Researcher: How can an antibody meet a surface where hydrophobic side chains lie among both acidic and basic ones? That is the problem posed by this site on YhcF, a GntR-family transcriptional regulator from Microbacterium.

The target is: MSAVSHQVAAPADVHRLFRGLIVSGRLGTGEKLPTVRQAAADFGVAPGTVQKAYRALESEGLIVSRVGSGTRVAAGVSALSADLTRRIRELVDAAVAEGVAAETLADVLRLIADDAGSR

The starting Fv is: VH: EVQLVQSGAEVKKPGSSVKVSCKASGGSFSSGVVSWVRQAPGQGLEWMGGINLLVGTPNYAQKFQGRVTITADESTSTAYMELSSLRSEDTAVYYCARPDEPFVYMLMYLGSWGQGTLVTVSS VL: NFMLTQPHSVSESPGKTVTISCTRSSGNIDGNDVYWYQQRPGSAPTTVIYRDDRRPSGVPDRFSGSIDSSSNSASLTISGLKTEDEADYYCQSFDDDTVGMVFGGGTKLTVL

Modeller: All structures and outcomes here are computed, so experiments might show something different. H: and L: mark the binder's heavy and light chains, each numbered sequentially, and unprefixed residues are the target's. Each step starts from the template, the best design so far.

Researcher: Does H:p.Tyr105Trp + L:p.Phe94Tyr make this a weaker binder?

Modeller: Not weaker; stronger, in fact, by prediction, and it becomes the template. In CDR-H3, H:Tyr105 has no steady contact, whereas the larger tryptophan rests against Asp42 and Phe43. In CDR-L3, the new tyrosine only grazes Gln38, where phenylalanine packs. Elsewhere, H:Leu54 meets Phe43, and Arg37 trades a backbone hydrogen bond with L:Asp96 for a salt bridge with L:Asp97 and packing with L:Val99. Extra buried surface may explain the gain, though neither substitution is isolated.

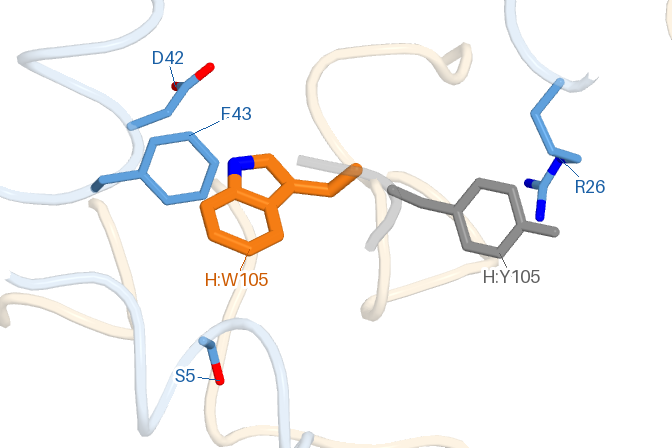
H:p.Tyr105Trp is shown near Asp42 and Phe43, with the old side chain gray, the new one orange and target residues blue. Dashes in these pictures mark polar contacts in a single prediction; the text follows the consensus of the predictions, so the two can differ.

Researcher: Would H:p.Glu101Phe + L:p.Asp97Arg bind more weakly than the template, or more strongly?

Modeller: Far more weakly, the prediction suggests, so the template stays. H:Glu101 pairs with Arg26 and L:Asp97 with Arg37. The variant cannot be placed reliably, so its contacts are unknown, but removing both acids and adding a positive charge probably suits these arginines poorly.

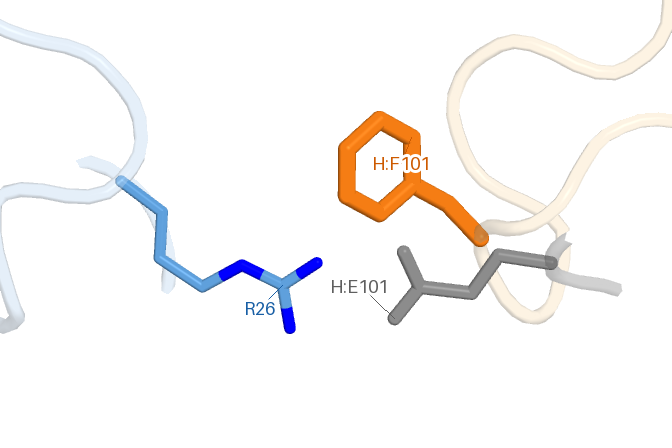
H:p.Glu101Phe is shown with Arg26.

Researcher: Does H:p.Trp105Tyr + H:p.Leu110Phe strengthen or weaken the complex?

Modeller: It weakens the modelled complex and is dropped. The pose shifts, and the restored tyrosine lies against Phe18, Leu21 and Pro34 and hydrogen-bonds to the Lys32 backbone. H:Met106 gains Leu27, but tryptophan's contacts with Asp42 and Phe43 disappear, and H:Leu54 leaves Phe43. H:110 has no lasting contact either way. The new interactions apparently fail to repay the losses, though H:Phe110 could also act indirectly.

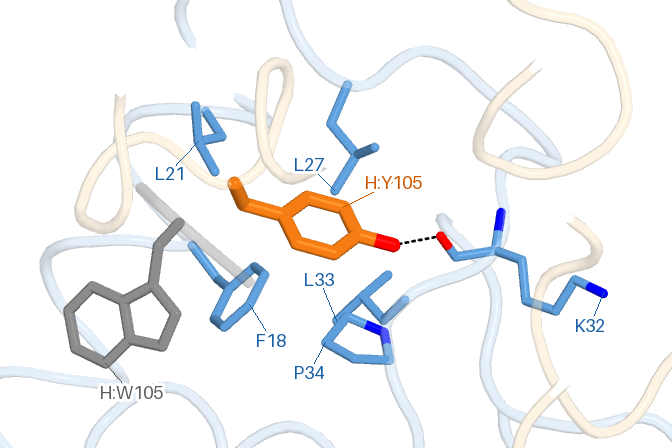
H:p.Trp105Tyr is shown with Phe18, Leu21, Lys32 and Pro34, the old binder laid onto the new pose.

Researcher: Would H:p.Thr57Asn + L:p.Asp33Asn bind better or worse than the template?

Modeller: Better, as computed, and both carry forward. H:57 in CDR-H2 has no steady contact before or after. In CDR-L1, L:Asp33 forms a salt bridge with Lys32, which the neutral asparagine merely brushes, and L:Asp96 also loses its packing against Arg37. These contacts do not explain the improvement.

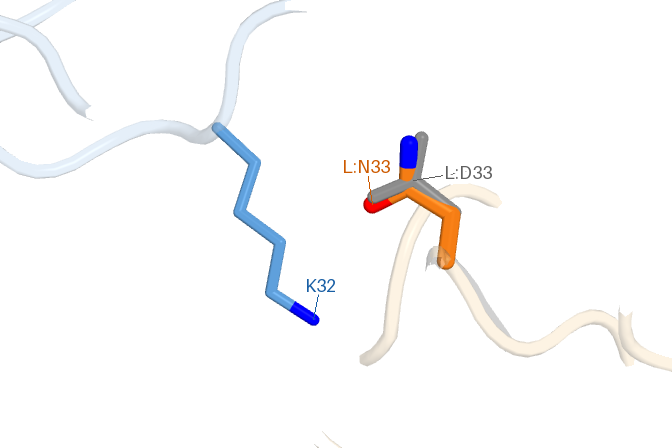
L:p.Asp33Asn is shown with Lys32.

Researcher: Might H:p.Met108Ser + L:p.Arg54Lys make the binder weaker?

Modeller: No, it is predicted to be stronger, and becomes the template. Neither residue at H:108 engages the target. In CDR-L2, lysine keeps arginine's salt bridge to Glu31 and adds packing against it. That may be a closer fit, although an indirect effect of the serine on CDR-H3 is also possible.

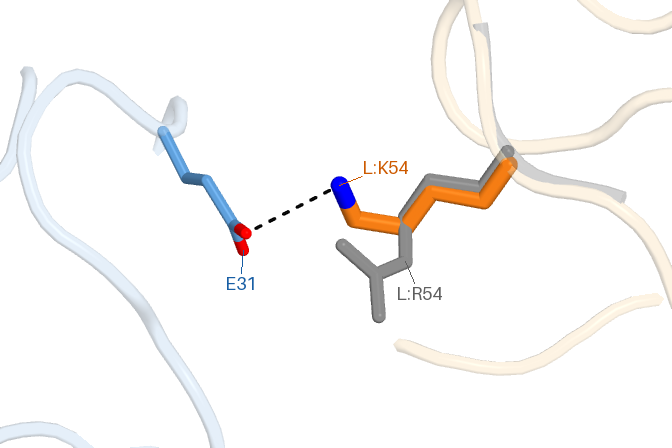
L:p.Arg54Lys is shown with Glu31.

Researcher: Would binding be weaker or stronger with L:p.Asp30Ala + L:p.Asn32Trp?

Modeller: Weaker is the expectation, so neither is kept. Both CDR-L1 positions retain their backbone hydrogen bonds to Lys32, and alanine still sits against Ser69, but aspartate's salt bridges to Lys32 and Arg72 vanish. Tryptophan adds packing against Thr35 and Gln38, and L:Asp96 gains a backbone hydrogen bond to Arg37. The lost charge pairing plausibly outweighs those additions.

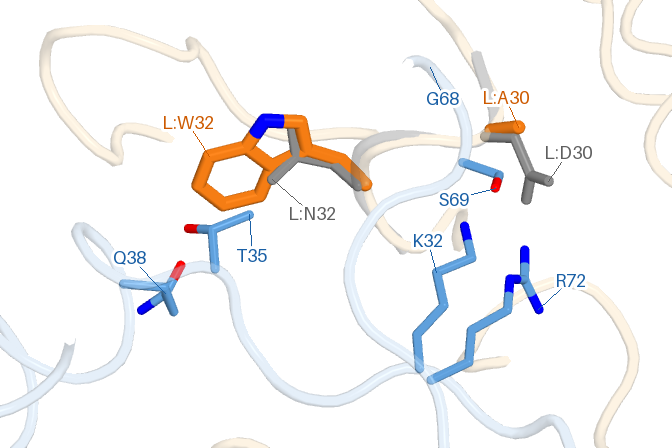
L:p.Asp30Ala + L:p.Asn32Trp is shown with Lys32, Thr35, Gln38, Ser69 and Arg72.

Researcher: Does H:p.Ser30Asp + L:p.Asn28Asp strengthen the complex or weaken it?

Modeller: It does neither in the prediction, and the template stands. H:30 in CDR-H1 loses a faint touch on Ser2, while L:28 in CDR-L1 lies against Gly68 as either amide or acid. Neither new charge finds a salt-bridge partner, which may be why little changes.

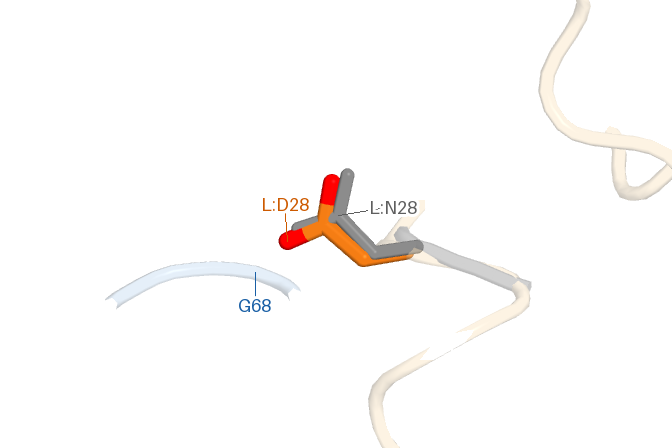
L:p.Asn28Asp is shown with Gly68.

Researcher: Would H:p.Ser30His + L:p.Asp52Gln bind better or worse?

Modeller: Worse than the template, as modelled, so it is set aside. Histidine makes fuller contact with Ser2 than serine does, but in CDR-L2 the salt bridge from L:Asp52 to Lys32 gives way to a glancing touch. Glutamine cannot offset the lysine's charge, which is the likelier cause.

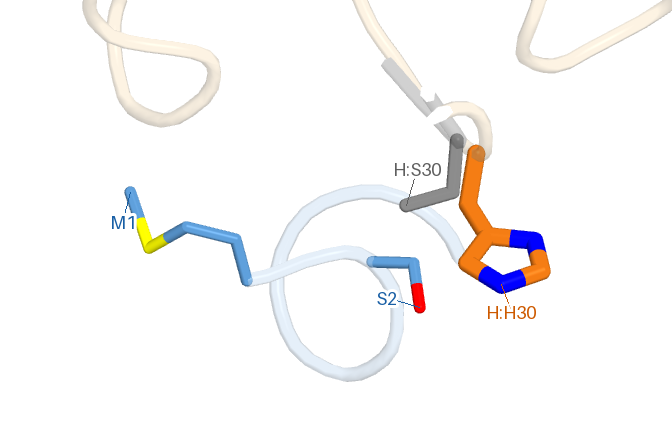
H:p.Ser30His is shown with Met1 and Ser2.

Researcher: Can you tell me whether H:p.Leu54Met + H:p.Glu101Asp gives a weaker binder?

Modeller: Not weaker, just equivalent by prediction, so the template is unchanged. In CDR-H2, methionine keeps leucine's contact with Ser5 and also reaches Phe43. The shorter acid at H:101 still pairs with Arg26. Both substitutions preserve the local chemistry, which fits the result.

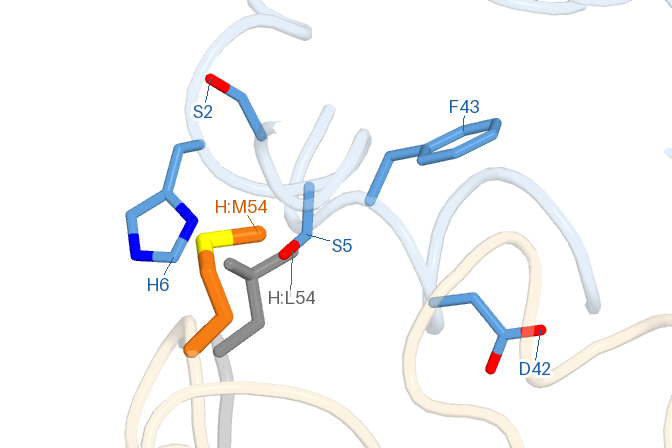
H:p.Leu54Met is shown with Ser5 and Phe43.

Researcher: Would H:p.Leu54Gln + L:p.Tyr94Asn bind more weakly or more strongly?

Modeller: More weakly, the computation suggests, and this step is not kept. Glutamine only skims Ser5, His6 and Gln7, where leucine packs against Ser5. L:94 stays marginal at Gln38, but L:Val99 loses contact with Arg37. Exchanging a hydrophobic side chain and an aromatic ring for amides may loosen packing at either place.

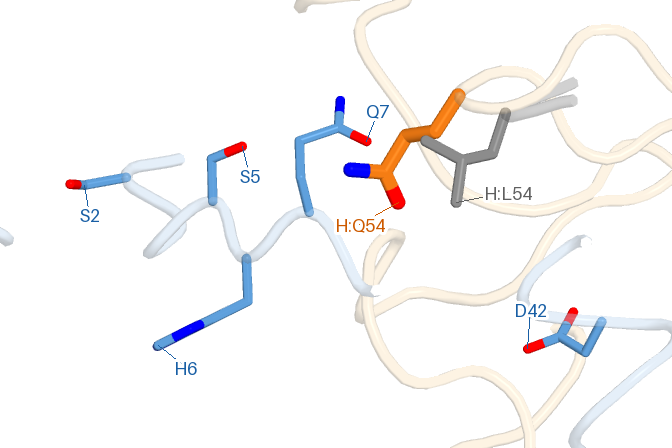
H:p.Leu54Gln is shown with Ser5, His6 and Gln7.

Researcher: Does H:p.Ser28Leu + L:p.Asn28Lys strengthen or weaken the complex?

Modeller: Neither, as computed, so the template remains. H:28 makes no steady contact in either form, and lysine at L:28 rests against Gly68 as asparagine does. With aspartate also tolerated there, this contact appears indifferent to charge.

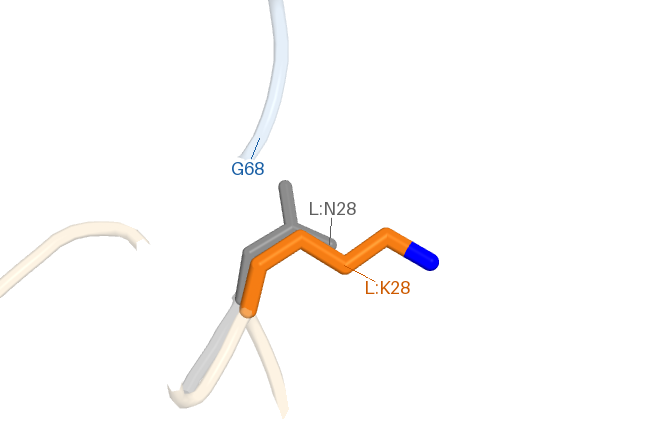
L:p.Asn28Lys is shown with Gly68.

Researcher: Would H:p.Ser31Leu + H:p.Tyr109Asp bind better or worse than the template?

Modeller: Worse, by prediction, and it is discarded. Neither position holds the target before or after, yet other contacts rearrange. H:Asn57 takes over the Ala41 backbone hydrogen bond from H:Asn52 and meets Gly44, H:Phe103 replaces H:Val104 against Leu21, and H:Trp105 leaves Asp42. Altered loop shape is a possible cause, but the contacts do not settle it.

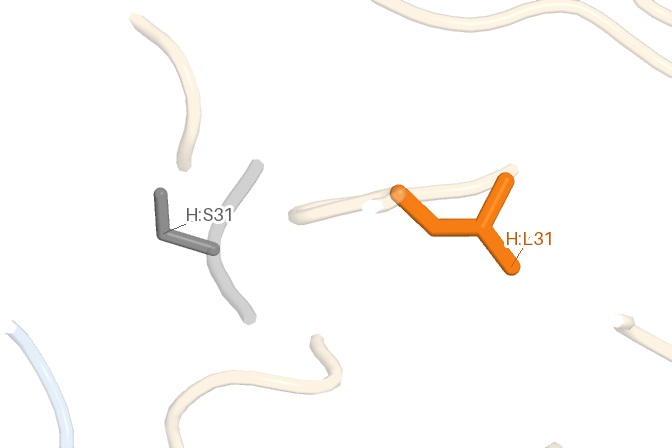
H:p.Ser31Leu is shown with the old binder laid onto the new pose and no target residue close enough to draw.

Researcher: I wonder whether L:p.Arg51Val + L:p.Tyr94Phe makes a weaker binder.

Modeller: Yes, a far weaker one in the prediction, so the template stays. Valine loses arginine's salt bridge to Glu31, the pose shifts, and H:Leu107 leaves Leu27. Phenylalanine packs more fully against Gln38, and L:Asp96 gains contacts with Thr35 and Arg37. Since the starting design also carries L:Phe94, losing the arginine is the more plausible cause, though it is not isolated.

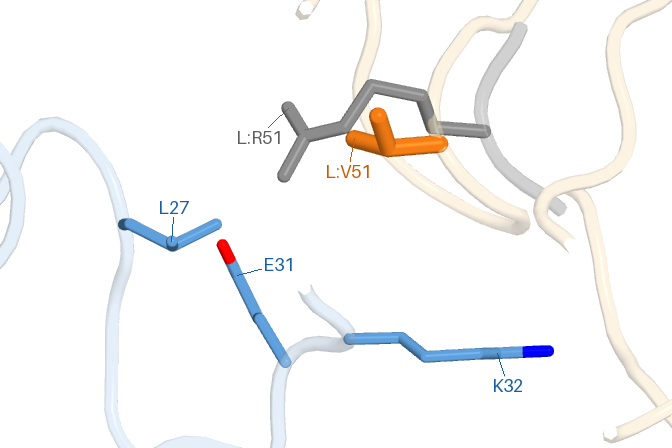
L:p.Arg51Val is shown with Leu27, Glu31 and Lys32.

Researcher: Would binding be weaker or stronger with H:p.Phe103Gln + L:p.Asp52Gln?

Modeller: It is expected to be weaker, and neither carries forward. H:103 gives up its hydrophobic contact with Val4, and L:52 again loses its salt bridge to Lys32. Both steps containing L:Gln52 fare worse, which points to a role for the acid, although losing the ring may also contribute.

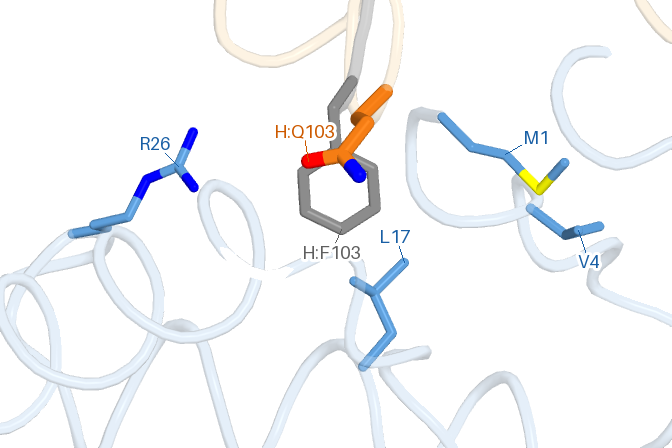
H:p.Phe103Gln is shown with Met1, Val4, Leu17 and Arg26.

Researcher: Does H:p.Leu107Val + L:p.Asp96Gln strengthen or weaken the complex?

Modeller: It weakens it, as modelled, and is not adopted. H:Leu107 spans Leu21, Leu27 and Pro34, while the shorter valine misses Pro34. L:96 only grazes Arg37 either way, and L:Asn28 gains a hydrogen bond to the Gly68 backbone. Poorer coverage of the hydrophobic patch may be responsible, as may removing an acid near Arg37.

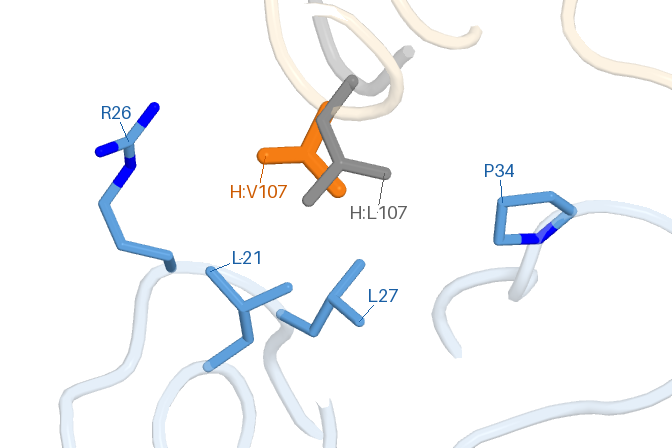
H:p.Leu107Val is shown with Leu21, Leu27 and Pro34.

Researcher: Which design is best overall?

Modeller: The template from the fifth step, carrying H:p.Thr57Asn + H:p.Tyr105Trp + H:p.Met108Ser + L:p.Asp33Asn + L:p.Arg54Lys + L:p.Phe94Tyr. It is predicted to bind far better than the start, with moderate confidence in its interface.

Its sequence is: VH: EVQLVQSGAEVKKPGSSVKVSCKASGGSFSSGVVSWVRQAPGQGLEWMGGINLLVGNPNYAQKFQGRVTITADESTSTAYMELSSLRSEDTAVYYCARPDEPFVWMLSYLGSWGQGTLVTVSS VL: NFMLTQPHSVSESPGKTVTISCTRSSGNIDGNNVYWYQQRPGSAPTTVIYRDDKRPSGVPDRFSGSIDSSSNSASLTISGLKTEDEADYYCQSYDDDTVGMVFGGGTKLTVL

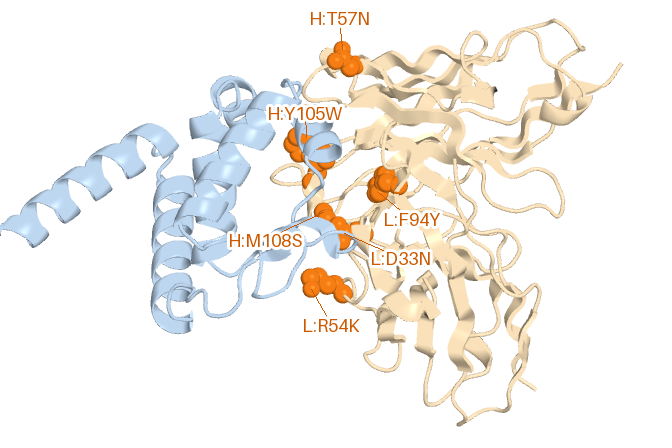
The whole final complex is shown with the target pale blue, the binder pale orange and side chains that differ from the start as orange spheres.

Researcher: What does this target want from a binder?

Modeller: Because the substitutions come in pairs, individual roles are inferred. The predictions favor a hydrophobic CDR-H3, with H:Leu107 across Leu21, Leu27 and Pro34, H:Met106 against Pro34, Asp42 and Phe43, H:Trp105 against Asp42, and H:Phe103 against Val4.

Around it they favor complementary charges: L:Arg51 and L:Lys54 for Glu31, L:Asp30 for Lys32 and Arg72, L:Asp52 for Lys32, and either acid at H:101 for Arg26. Not every salt bridge is needed, since the best design has a neutral L:Asn33. H:54 accepts leucine or methionine, and L:28 tolerates either charge.

They disfavor removing those complementary charges, shortening H:Leu107, or replacing hydrophobic contacts with amides. Even positions without direct contact deserve care, and new contacts elsewhere often fail to compensate for a lost charge pair.